Designing a minibinder against a lipoprotein

The target lipoprotein, possibly a single domain of it: MKVRTVLSLTVLAALSACANVKDVRDRDPVFYGSTQRTPEDYTACVAESWKNLGINFQQKAVRNGFELIQEDSLGVEAVLTTIHWKGKTDVRLSTRIARRDQSIIEPANLCL

The starting minibinder, 90 residues long: QRKFRKVSVRHDGKEYKIEVEKPKLVSDNALEFYAKNFKAAKVLFDAAEEQASDKSRIPFFREEDGSYLIVLQNLSKEQIRKILSLVKAQ

Predicted complex (target, then binder):
Amino acid sequence: MKVRTVLSLTVLAALSACANVKDVRDRDPVFYGSTQRTPEDYTACVAESWKNLGINFQQKAVRNGFELIQEDSLGVEAVLTTIHWKGKTDVRLSTRIARRDQSIIEPANLCL
Amino acid sequence: QRKFRKVSVRHDGKEYKIEVEKPKLVSDNALEFYAKNFKAAKVLFDAAEEQASDKSRIPFFREEDGSYLIVLQNLSKEQIRKILSLVKAQ
């Protein structure tokens, strides 16, 4: 009984962790860079490109910048973080799967 | 096959030992590096950014094997010389 209760809670926690923005954000990025563009201007550039590609995402304001969060039915797939730092905008893109996904990476590079 | 070598990089008053491939001068104003992992790539990025101007671009990309390609663009000859001097082996 207790073992099966713990297993059920563990499964629910695992599903929540797979959907967790923080878990994906904290992974080693697939793309990193910096730009003289403001976080607003840079993020708008990437968001427009992802929208034109049919990528489903949300934009959230964070301290000193933004996140673009790509989700699907299984959870968070990618987090792009754009943060003002030392007079520039630092850009970090992390993905749930460590493989390079050119469809989301190329706009992040081109918008720098 | 990537041929990583250990180099010392000074940045922000600290010395870091990182593993990078020999830098490649891909044009008169651009360098490419492969770093063994994200930590090595980030150290190199931070040090190289200090030498860069507002027109320089230094994106880096994760490869399937976990290494990172750092692409330094729009560099002057002086910036190239300074960046190359940062990553001298031994």

The site centres on a target strand containing Val30, Phe31 and Tyr32. The binder's strand 5 pairs with it through the backbones of Phe60 and Arg62, while Phe61 reaches target Ile105 and Asn109 on a neighbouring helix. Binder helix 1 lays Phe38, Lys42 and Phe45 against target Tyr32.

Every structure and effect here comes from computer prediction of the interface, and none is measured. Residues belong to the binder unless marked as the target's, and each mutant is made from and compared with the working design, the best so far.

1. Problem: What does Phe45Leu do in helix 1? Solution: The mutant ranks far worse and is dropped. Phenylalanine covers target Tyr32, Gly33 and Ser34, whereas leucine reaches only the tyrosine. A flat ring may suit this stretch of strand better than a branched side chain.

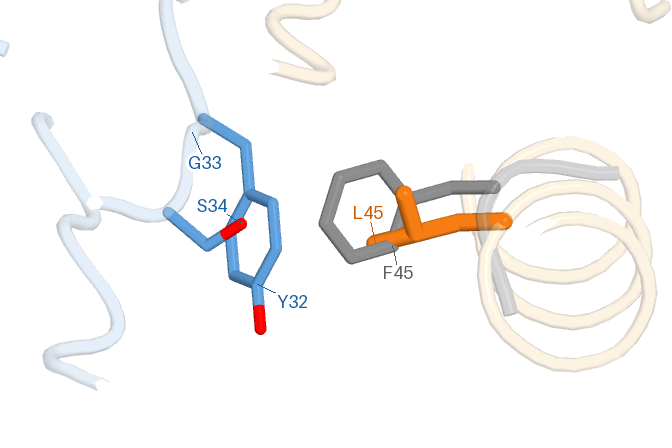
Phe45Leu beside target Tyr32, Gly33 and Ser34, with the old side chain gray, the new one orange and target residues blue. Each close-up shows one of several predicted models, with close polar atoms joined by dashes; the text goes by what most predictions agree on, which may be fewer bonds.

2. Problem: How does Asp12Glu/Phe45His, in a loop and helix 1, fare? Solution: It is predicted to bind better and becomes the working design. Asp12 has no steady partner, but the longer glutamate forms a salt bridge with target Lys86. His45 keeps a ring against target Tyr32 while covering less of the strand. The new bridge plausibly helps, though neither substitution is tested alone.

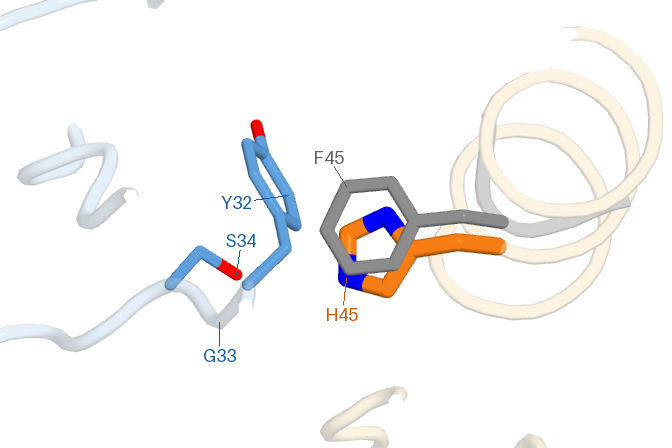
Phe45His beside target Tyr32, Gly33 and Ser34.

3. Problem: What follows from Glu49Phe, further along helix 1? Solution: The predicted effect is negative, so Glu49 stays. Glutamate hydrogen-bonds to target Ser34 and pairs with the charge of target Lys88. Phenylalanine touches both but can make neither bond, a loss that new contacts elsewhere apparently cannot repay.

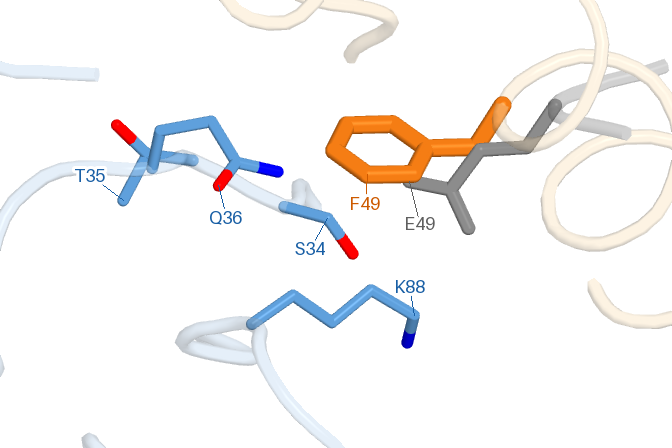
Glu49Phe with target Ser34, Thr35, Gln36 and Lys88.

4. Problem: Where does Phe38Arg/Arg57Lys, in helix 1 and a loop, rank? Solution: It ranks worse and is set aside. Arg38 keeps the packing against target Asp28 and Pro29 and adds a salt bridge to the aspartate, while residue 57 only grazes the target in either form. Asp54 loses its hydrogen bond to target Gln36, but the contacts do not reveal which substitution is costly.

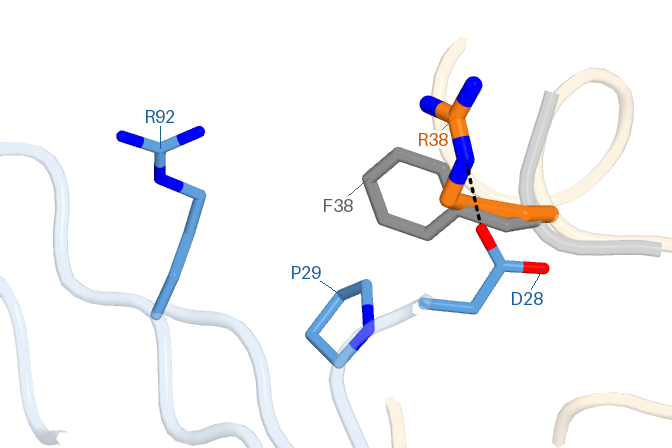
Phe38Arg near target Asp28, Pro29 and Arg92.

5. Problem: What happens with Arg57Met, in the loop before strand 5? Solution: It is predicted to weaken binding greatly, and Arg57 is retained. Arginine only brushes target Asn109 and Leu112, yet with methionine, which finds no steady partner, the binder shifts. Asp54 leaves target Gln36, and Pro59 trades packing on target Phe31 for a backbone bond to target Ser34. Arginine may help position this loop.

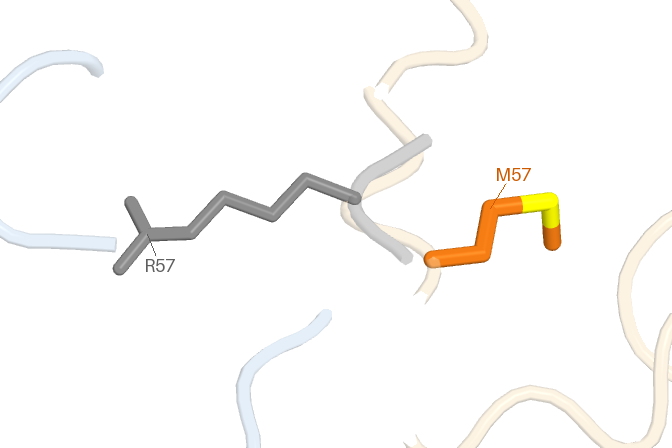
Arg57Met, with the old binder laid onto the new pose and no target residue close enough to draw.

6. Problem: How does Glu12His/Phe61Val, in a loop and strand 5, compare? Solution: This mutant is predicted to bind worse and is not kept. The salt bridge to target Lys86 disappears. Phe61 spans target Phe31, Arg100, Ile105 and Asn109, but the small valine touches only the first. Either loss could account for the result.

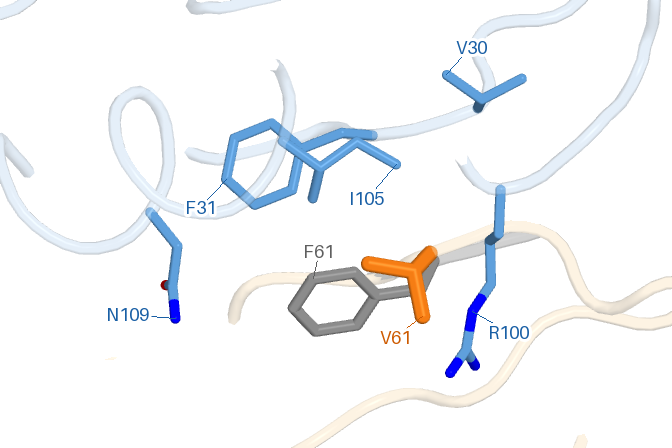
Phe61Val among target Val30, Phe31, Arg100, Ile105 and Asn109.

7. Problem: What comes of Phe60Val/Tyr68Lys, in strands 5 and 6? Solution: The predicted effect is strongly negative, and both are discarded. Beforehand, Phe60 packs and pairs backbones with target Tyr32, and Tyr68 hydrogen-bonds to the backbone of target Pro29. The mutant cannot be placed reliably on the target, so its contacts are unknown and the blame cannot be divided.

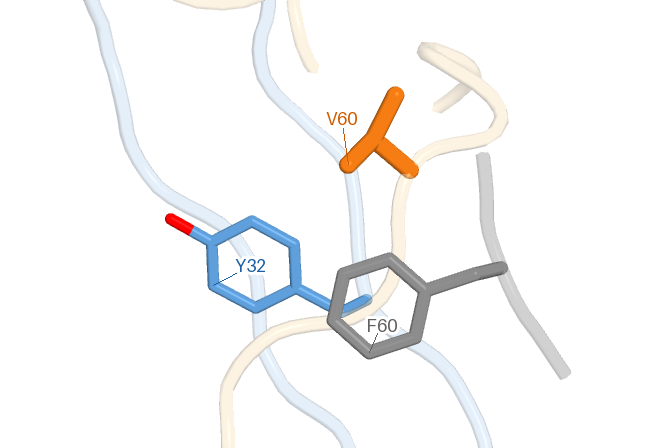
Phe60Val beside target Tyr32, with the mutant laid onto the earlier design's pose.

8. Problem: And Phe60Leu alone, in strand 5? Solution: It is predicted to strengthen binding and joins the working design. Leucine preserves both the backbone bond and the packing with target Tyr32. Phe38 now reaches that tyrosine and Arg57 settles against target Leu112, although Asp54 leaves target Gln36. A somewhat smaller hydrophobic side chain may let its neighbours fit more closely.

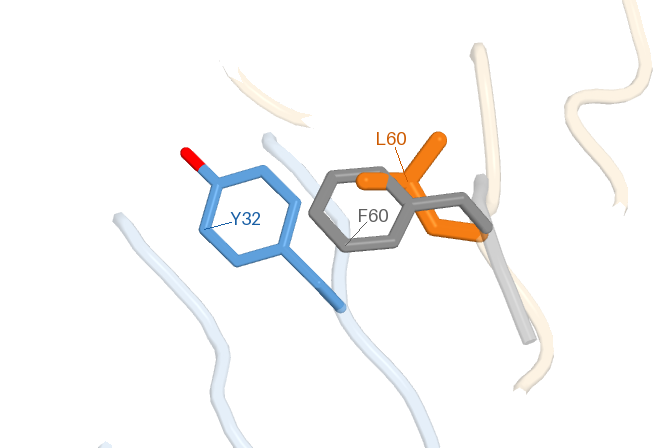
Phe60Leu beside target Tyr32.

9. Problem: What is the effect of Glu63Phe, also in strand 5? Solution: The ranking is about the same, so Glu63 remains. A salt bridge with target Arg100 gives way to a glancing contact. That bridge seems to add little, perhaps because water competes for the charges.

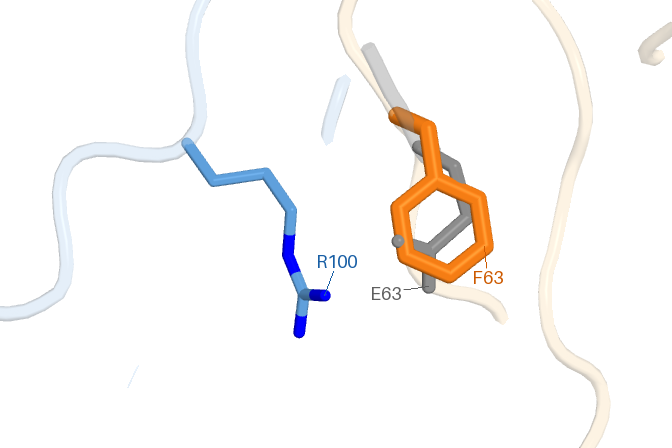
Glu63Phe near target Arg100.

10. Problem: How does the loop substitution Pro59His turn out? Solution: It ranks worse, and proline is kept. Proline rests on target Phe31 and Asn109. Histidine keeps the former contact, hydrogen-bonds to the latter and reaches target Leu112, which Arg57 no longer packs against. Despite the added contacts, its bulk may disturb the loop's fit.

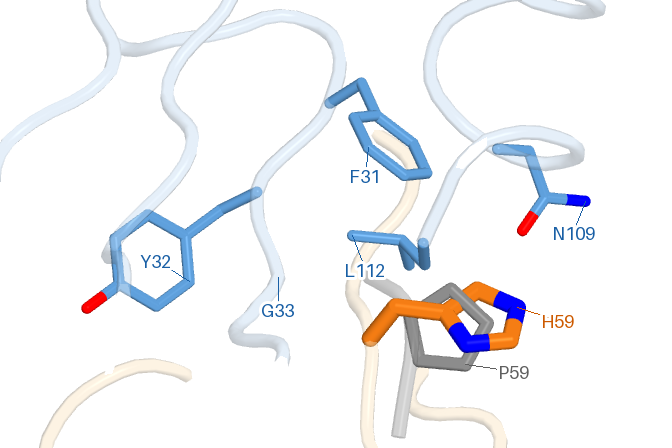
Pro59His with target Phe31, Tyr32, Gly33, Asn109 and Leu112.

11. Problem: What does adding a hydroxyl in helix 1, with Phe38Tyr, do? Solution: The predicted effect is roughly neutral, and Phe38 stays. Both rings lie against target Asp28, Pro29 and Tyr32, and the hydroxyl gains no hydrogen bond to the target. The shared ring probably does the work.

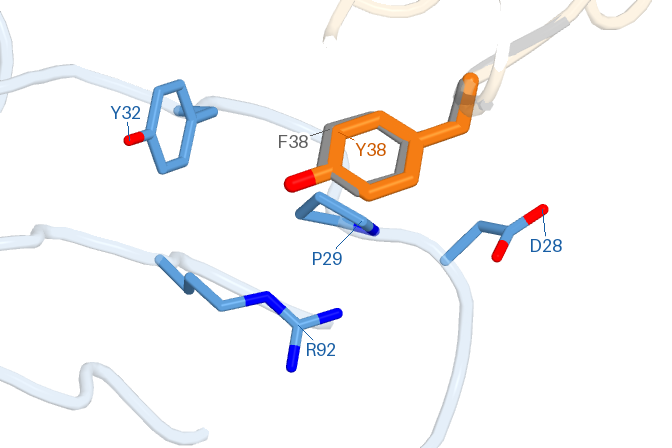
Phe38Tyr with target Asp28, Pro29, Tyr32 and Arg92.

12. Problem: Where does Leu60Tyr, in strand 5, stand? Solution: It is predicted to bind far worse, so leucine remains. Tyrosine keeps the backbone bond and packing with target Tyr32, but Phe38 loses that residue and Glu49 no longer packs against target Lys88. As with phenylalanine here, a large ring may hinder the seating of helix 1.

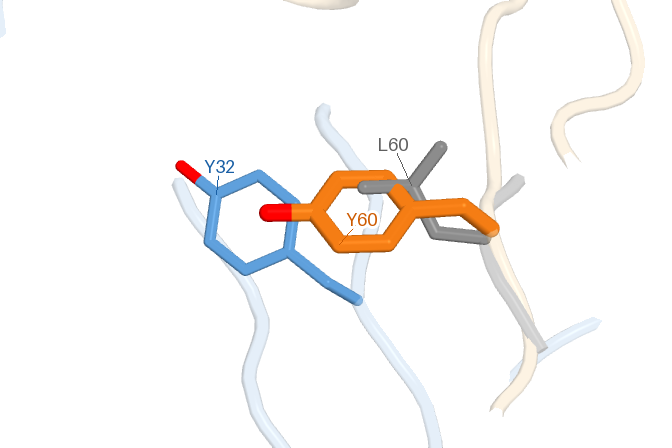
Leu60Tyr beside target Tyr32.

13. Problem: What about Pro59Leu in the loop? Solution: The mutant ranks far worse and is dropped. Leucine still touches target Phe31, but both it and Phe61 lose target Asn109. Arg57 now hydrogen-bonds to that asparagine and leaves target Leu112. Like histidine, leucine may be too large for this position.

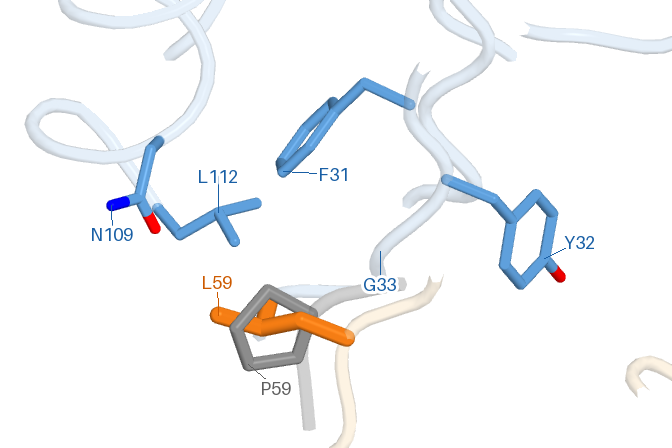
Pro59Leu with target Phe31, Tyr32, Gly33, Asn109 and Leu112.

14. Problem: How does His45Arg/Ile58Asn, in helix 1 and the loop, perform? Solution: The pair is predicted to weaken binding and is not adopted. Arg45 stays against target Tyr32 and adds a hydrogen bond to target Ser34, while Glu49 loses its packing with target Lys88. Residue 58 skims target Tyr32 before and after. The result fits a preference for a ring at 45, but Asn58 could also be responsible.

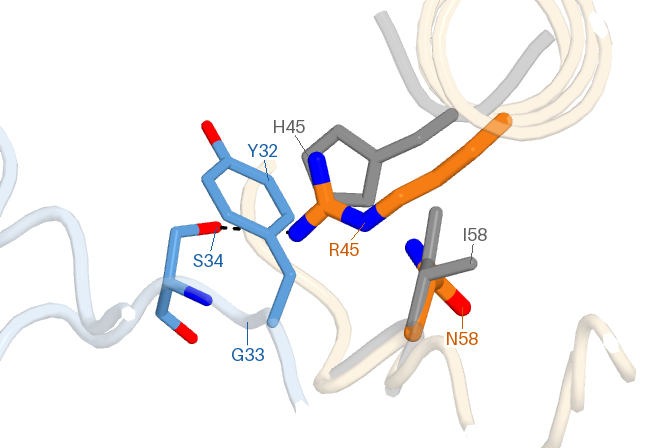
His45Arg/Ile58Asn near target Tyr32, Gly33 and Ser34.

15. Problem: What does Leu60Phe/Arg62His do to strand 5? Solution: The predicted effect is large and negative, leaving the working design unchanged. Backbone pairing survives, but His62 lacks arginine's hydrogen bond to the backbone of target Asp28 and its contact with target Ala98. Phe38 also loses target Tyr32. Restoring Phe60 undoes an earlier gain, and the shorter reach at 62 probably adds to the cost.

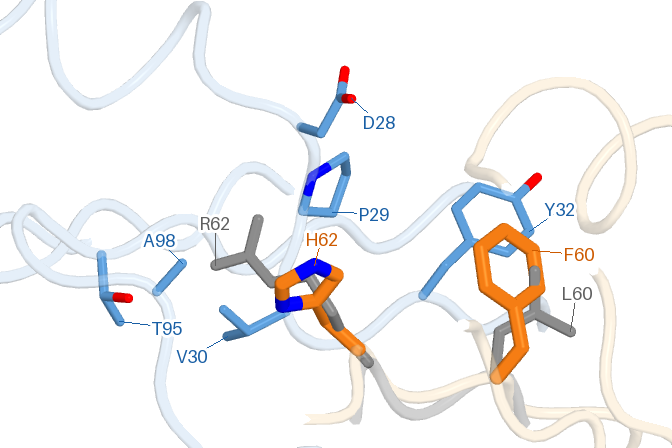
Leu60Phe/Arg62His with target Asp28, Pro29, Val30, Tyr32, Thr95 and Ala98.

16. Problem: How does Pro59Val/Glu63Asn, in the loop and strand 5, compare? Solution: It ranks about level and is not carried forward. Asn63 gives up the salt bridge to target Arg100. Val59 keeps target Phe31, while both it and Phe61 lose target Asn109. Pro59Leu loses those same contacts with the asparagine, so they do not explain the difference; valine's compactness may.

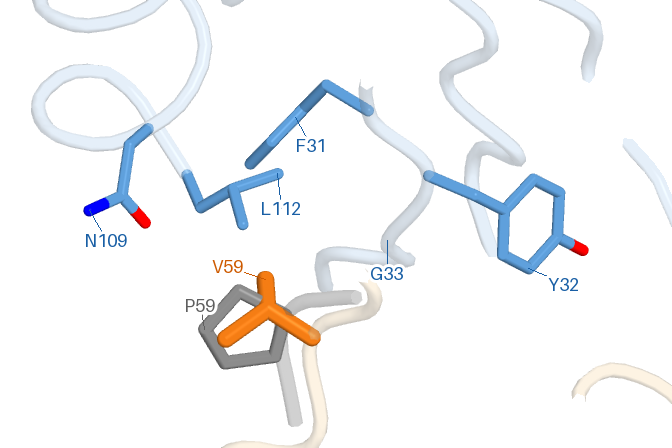
Pro59Val with target Phe31, Tyr32, Gly33, Asn109 and Leu112.

The best design overall carries Asp12Glu/Phe45His/Phe60Leu. It ranks far better than the start, and its interface is predicted with confidence.

Its sequence: QRKFRKVSVRHEGKEYKIEVEKPKLVSDNALEFYAKNFKAAKVLHDAAEEQASDKSRIPLFREEDGSYLIVLQNLSKEQIRKILSLVKAQ

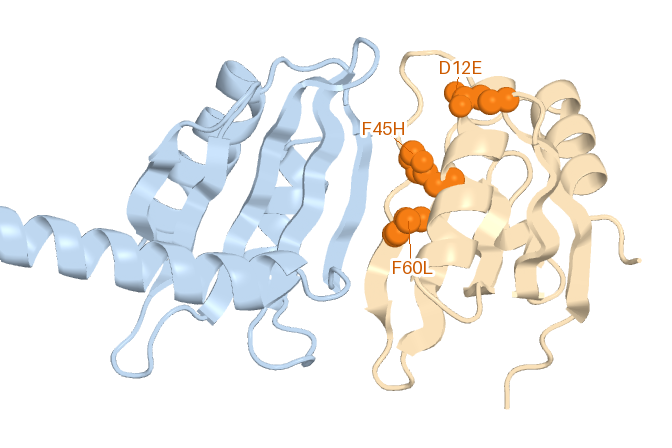
The whole final complex, with the target pale blue, the binder pale orange and side chains that differ from the start as orange spheres.

The predictions favor a binder strand paired with target Val30 and Tyr32, surrounded by side chains of fitting size. They prefer leucine to an aromatic ring at 60, a compact residue such as proline at 59, and arginine over methionine at 57. On helix 1 they favor rings at 38 and 45 against target Tyr32, and glutamate at 49 for target Ser34 and Lys88. Paired substitutions give less certain support to glutamate at 12 for target Lys86, a broad hydrophobic ring at 61, a long arginine at 62 and tyrosine at 68. Position 63 appears tolerant.

The predictions argue against bulk at 59 and 60, leucine at 45, and trading the charge at 49 for a hydrophobic ring. An extra hydrogen bond or salt bridge is no guarantee of better predicted binding, since several mutants gain one and still rank worse.